# Fitting a nanobody to the methionine-rich face of CusF

The nanobody covered a face of Roseiarcus CusF, a Cu/Ag efflux protein, built around a methionine-rich strand and edged by charged side chains and a tyrosine. All structures and binding outcomes here were predicted from modeled complexes, not measured.

Target sequence: MRRLRPVAMAIVALGLATSLAGGQEATSGIFAGHGRVEAVAPGTGALTIVHDDIEGFMPAMEMMYKVKTPDLSRDLRPGDAIDFKIDASTYTVIQVTRVLGAK

Starting nanobody: EVQLVESGGGLVQAGGSLRLSCAASGSTFSTSTLGWYRQAPGKQRVVVASISSRGRAFYSNSVKGRFTISRDNAKNTVYLQMNSLKPEDTAVYYCWLNDVGFNQYWGQGTQVTVSS

Numbering runs sequentially along each chain, not by an antibody scheme. Mutations were always in the binder, and each variant was compared with the parent sequence, meaning the best design up to that point.

## CDR2 and the tip of CDR3

S50D/S52L changed two CDR2 serines that rested on target Met61 and Glu62, respectively. This binder was predicted to underperform the parent sequence. It could not be placed reliably, though a carboxylate beside methionine and a leucine beside glutamate both looked like poor chemical matches.

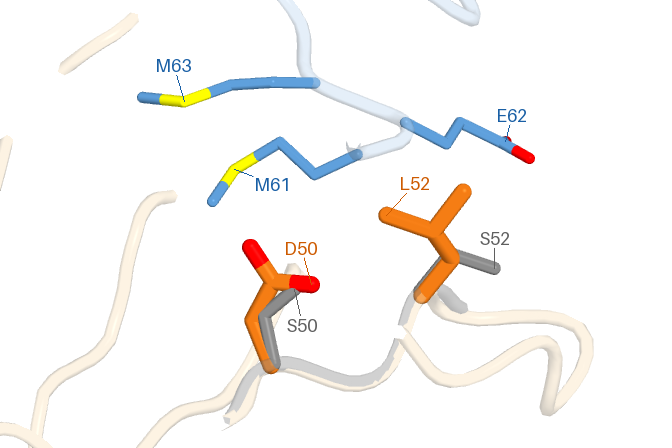
S50D/S52L overlaid on the parent pose, with old side chains gray, new ones orange, and target Met61, Glu62 and Met63 blue. Throughout, dashed lines are the polar contacts of just the one model drawn; the text counts only contacts that most of the models share.

R54Y/F102M replaced CDR2 Arg54, salt-bridged to target Glu38 and Glu62, and CDR3 Phe102, which lay across target Ala46, Met64, Tyr65 and Lys66. The sequence was modeled as binding more loosely. With its pose uncertain, the lost positive charge was only a possible cause.

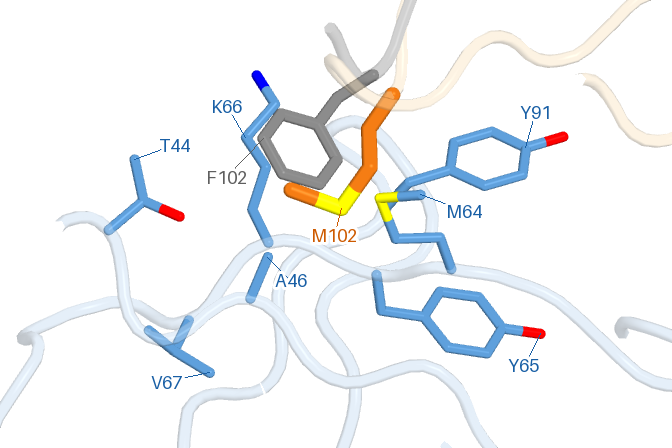
F102M overlaid on the parent pose near target Ala46, Met64, Tyr65 and Lys66.

R56P/F102W enlarged that same phenylalanine and removed CDR2 Arg56, which touched target Val50 and paired with target Glu62. The predicted complex was less stable. No dependable pose emerged, but proline may have distorted CDR2, or tryptophan may have been too bulky.

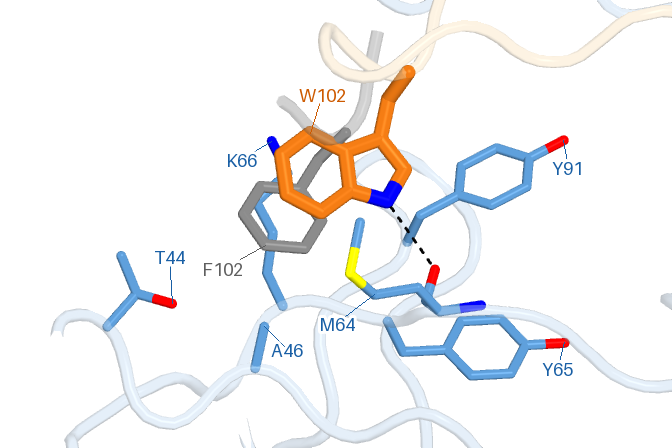
F102W beside target Ala46, Met64, Tyr65 and Lys66.

G101D/F102N changed Phe102 along with its CDR3 neighbor Gly101, which had no consistent target contact. The swap left a much stronger predicted binder, which became the parent sequence. Asp101 hydrogen-bonded through its backbone to target Lys66, while Asn102 bonded to the backbone of target Met64 and touched target Tyr91. Binder Thr33 and Ser52 gained hydrogen bonds to target Glu62, although binder Arg54 lost its bridge to target Glu38. Trading a bulky ring for directional polar contacts probably seated the loops better.

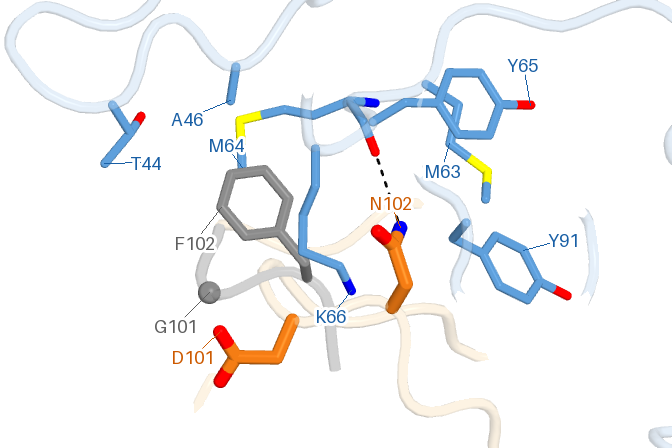
G101D/F102N with target Thr44, Met64, Lys66 and Tyr91.

F58Y/N102G added a hydroxyl to CDR2 Phe58, which covered target Val50, Ala60, Met61 and Glu62, and removed the Asn102 side chain from target Met64 and Tyr91. This binder was predicted to outbind the parent sequence and was carried forward. In a shifted pose, Tyr58 kept all its partners except target Val50, and Gly102 only grazed the surface. Binder Thr33 and Ser52 lost their new hydrogen bonds, but binder Asn98 took over bonding to the target Met64 backbone, perhaps making Asn102 dispensable.

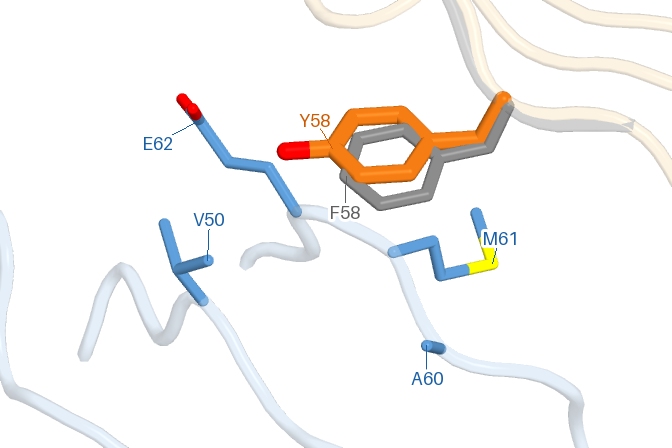
F58Y near target Val50, Ala60, Met61 and Glu62, with the old binder overlaid on the new pose.

## Along the methionine-rich strand

D99S/G102F altered two lightly engaged CDR3 residues, Asp99 near target Met64 and Gly102 over the phenylalanine's former patch. The sequence was predicted to bind far more loosely. Phe102 regained its original contacts, but the pose moved, separating binder Thr33 from target Met64 and breaking a hydrogen bond that binder Asp101 had been making to target Thr44. The ring probably displaced more than it contributed.

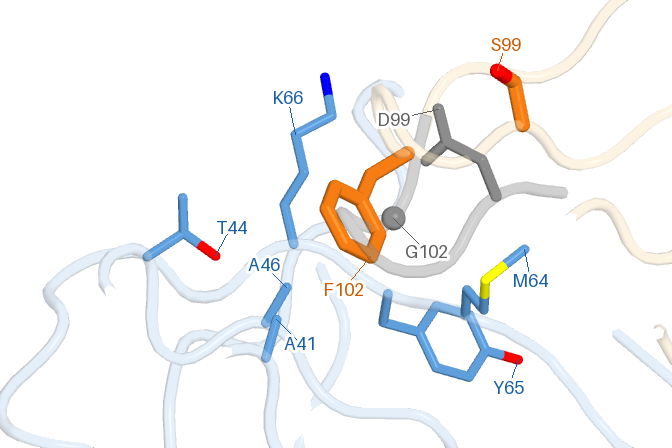
D99S/G102F with target Thr44, Ala46, Met64, Tyr65 and Lys66.

S50Y/R54F put aromatics in place of Ser50, by then just brushing target Met61, and Arg54, again bridging target Glu38 and Glu62. The modeled complex was far less stable. Tyr50 leaned on target Met61, but Phe54 found no lasting partner, and binder Thr33, Val47 and Trp106 lost contacts. Crowding at position 50 may have compounded the loss of the salt bridges.

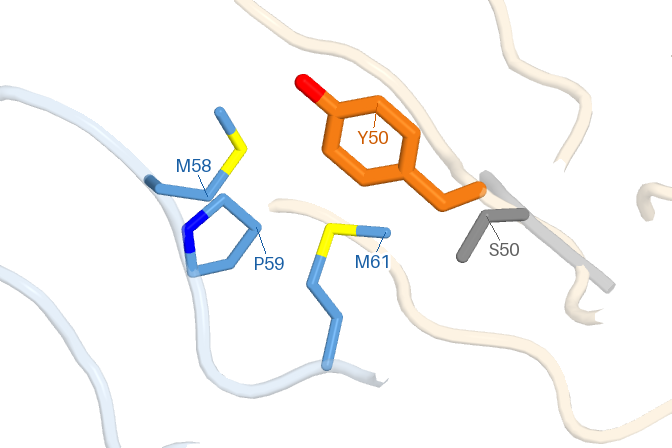
S50Y beside target Met58, Pro59 and Met61.

T33I/G102A enlarged CDR1 Thr33, which sat against target Met64, and the scarcely engaged Gly102. The swap left a roughly equal predicted binder, so the parent sequence stayed. Ile33 spanned target Glu62 to Met64, and Ala102 met target Met64 to Lys66. However, the pose shifted and binder Trp96 and Trp106 lost contacts with target Met61 and Tyr91, plausibly canceling the gains.

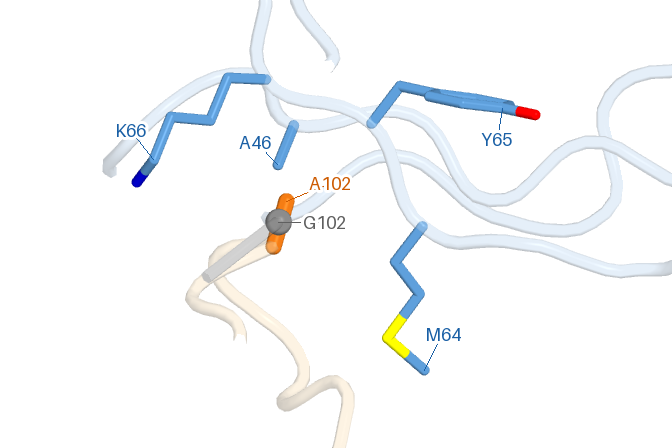
G102A with target Ala46, Met64, Tyr65 and Lys66.

S52T/Q104N added a methyl to CDR2 Ser52, against target Glu62, and shortened CDR3 Gln104, against target Tyr91. This binder was predicted to outbind the parent sequence and replaced it. Both residues kept their partners. Binder Asn98 and Val100 gained packing against target Met63 and Met64, respectively, while binder Thr33 and Tyr58 each lost a contact. CDR3 may have settled more snugly, though the contacts gave no clear explanation.

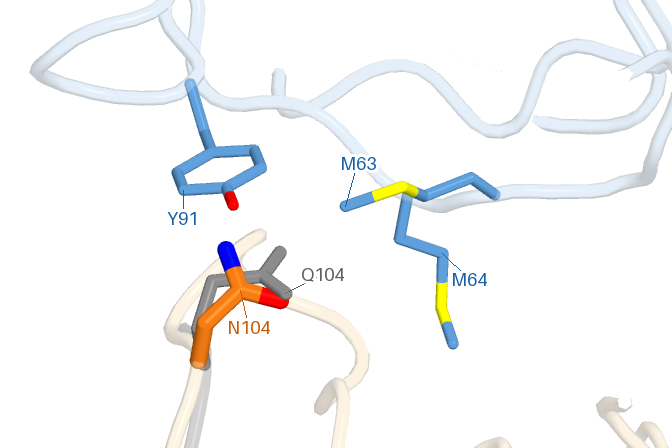
Q104N beside target Met63, Met64 and Tyr91.

N98L/N103W replaced two CDR3 asparagines: Asn98 touched target Met63 and Met64 and bonded to the latter's backbone, while Asn103 bonded to target Lys66. The sequence was computed to bind far more loosely. No trustworthy pose was found. Neither replacement could reproduce an amide's hydrogen bonding, a likely cost that could not be assigned to either alone.

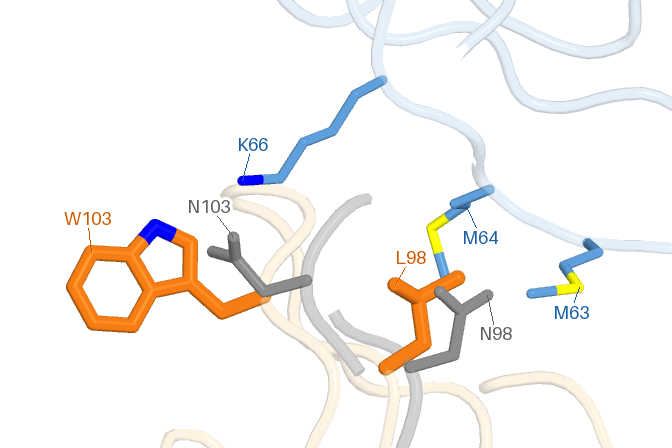
N98L/N103W overlaid on the parent pose near target Met63, Met64 and Lys66.

## Around target Glu62 and Met64

T31M/T52N changed CDR1 Thr31, at the fringe of target Met64, and Thr52, against target Glu62. The predicted complex was about as stable as before, and neither mutation was kept. Met31 stayed peripheral, while Asn52 added a hydrogen bond to target Glu62. Losing binder Arg54's bridge to target Glu38 and binder Val100's packing may have offset it.

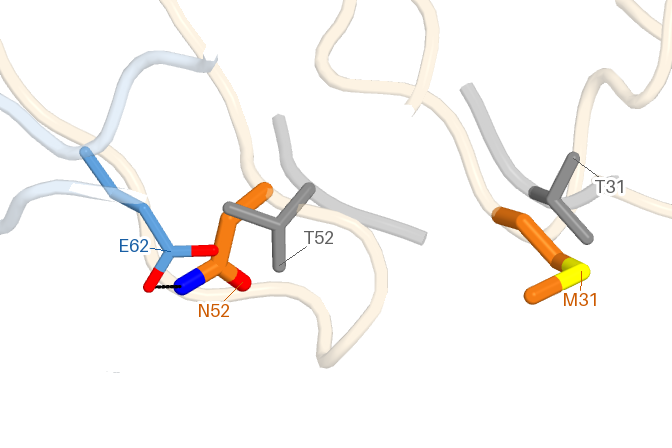
T31M/T52N with target Glu62.

T33S/Y58Q trimmed Thr33, now only skimming target Met64, and replaced Tyr58, which lay on target Met61 and Glu62. The swap gave an about equally good predicted binder and was not retained. Ser33 remained marginal. Gln58 still touched target Met61 and bonded to the target Glu62 backbone, suggesting that a polar contact could stand in for the ring.

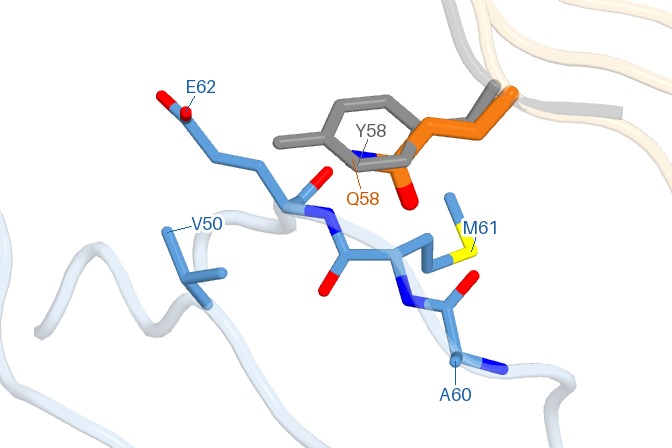
Y58Q near target Val50, Ala60, Met61 and Glu62.

R54D/V100I reversed the charge of Arg54, paired with target Glu38, and enlarged CDR3 Val100, against target Met64. This binder was predicted to roughly match the parent sequence, which was retained. Asp54 made no stable contact, and Ile100 stayed on the methionine. Binder Arg56 gained a salt bridge to target Glu62, possibly compensating for the missing one.

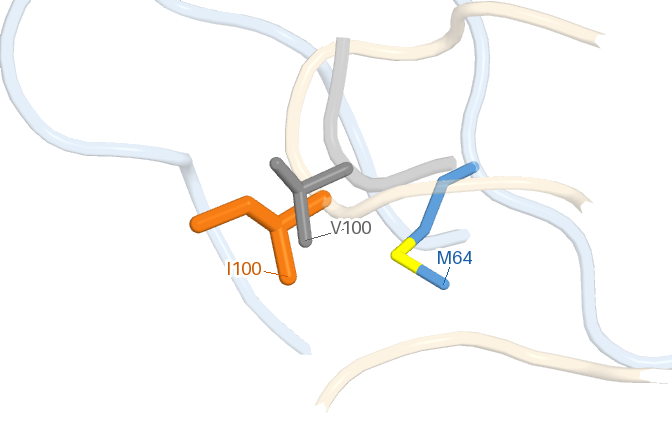
V100I beside target Met64.

## The middle of CDR3 and neighboring loops

T33P/D101S changed Thr33, at the edge of target Met64, and Asp101, which lay against target Thr44 and hydrogen-bonded to it. The sequence was modeled as binding far more loosely. Pro33 packed against the methionine, but Ser101 hardly reached the threonine, and binder framework Tyr37 lost its hydrogen bond to target Tyr91. New contacts with target Gln24 and Thr27 apparently did not make up for these losses.

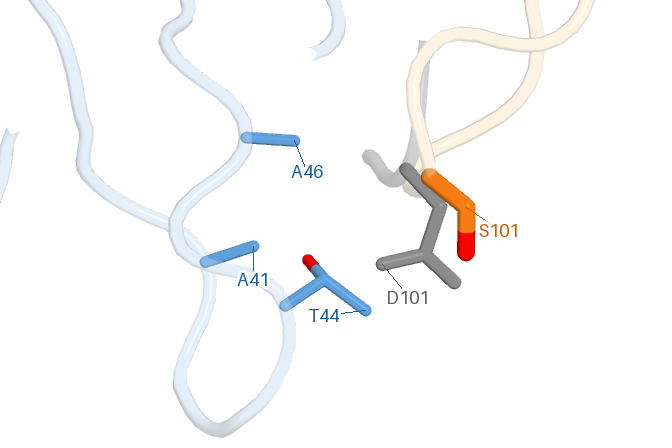
D101S with target Ala41, Thr44 and Ala46.

N98Q/D101G lengthened Asn98, on target Met63 and Met64, and removed the Asp101 side chain from target Thr44. The computed complex was much less stable. In a shifted pose, Gln98 kept the backbone hydrogen bond but left target Met63, and Gly101 made only glancing contacts. This again suggested that the aspartate anchored CDR3, although it was never changed alone.

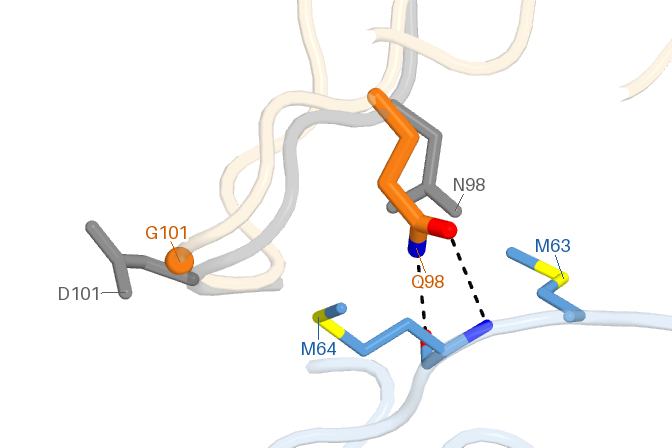
N98Q/D101G near target Met63 and Met64, with the old binder overlaid on the new pose.

T52N/D99N replaced Thr52, on target Glu62, and neutralized Asp99, which scarcely met target Met64. The swap left predicted binding about the same and was not adopted. Asn52 again hydrogen-bonded to the glutamate and Asn99 stayed peripheral, while binder Val100 lost its packing, perhaps an even trade.

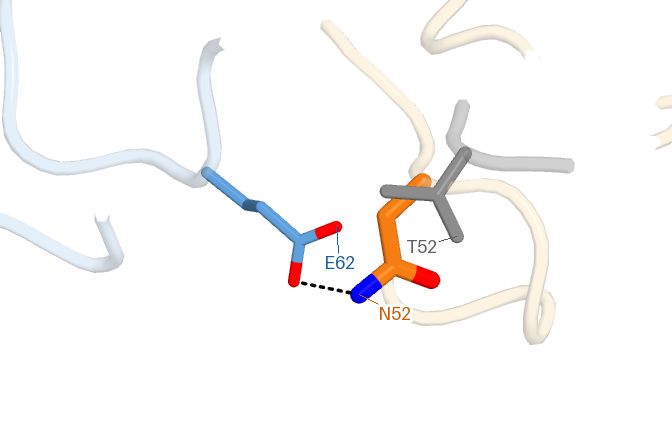
T52N beside target Glu62.

## The whole interface

The best design carried S52T/F58Y/G101D/F102G/Q104N. It was predicted to bind far better than the starting nanobody, with a confidently modeled interface.

Final sequence: EVQLVESGGGLVQAGGSLRLSCAASGSTFSTSTLGWYRQAPGKQRVVVASITSRGRAYYSNSVKGRFTISRDNAKNTVYLQMNSLKPEDTAVYYCWLNDVDGNNYWGQGTQVTVSS

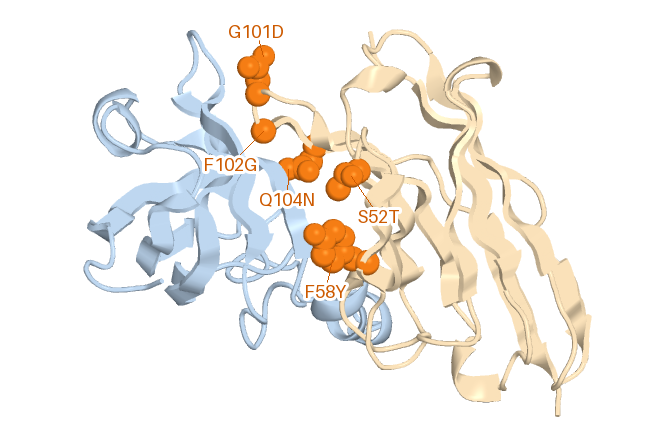
The final complex, with the target pale blue, the binder pale orange and side chains that differ from the start as orange spheres.

The predictions favored a CDR3 that combined compact polar side chains with hydrophobic cover for the methionines. Binder Asn98, Asp101 and Asn103 hydrogen-bonded to the target's Met64 backbone, Thr44 and Lys66, respectively. Binder Val47, Tyr58, Trp96 and Val100 covered the methionines, while binder Tyr37, Asn104 and Trp106 surrounded target Tyr91.

Because mutations came in pairs, preferences at single positions remain inferences. The models favored glycine or alanine at binder position 102, and accepted threonine or asparagine at 52, tyrosine or glutamine at 58, and valine or isoleucine at 100. Binder Arg54 appeared replaceable when another salt bridge formed. They disfavored variants with a large residue at 102, aspartate or tyrosine at 50, or proline at 56, and those that replaced the hydrogen-bonding residues at 98, 101 and 103.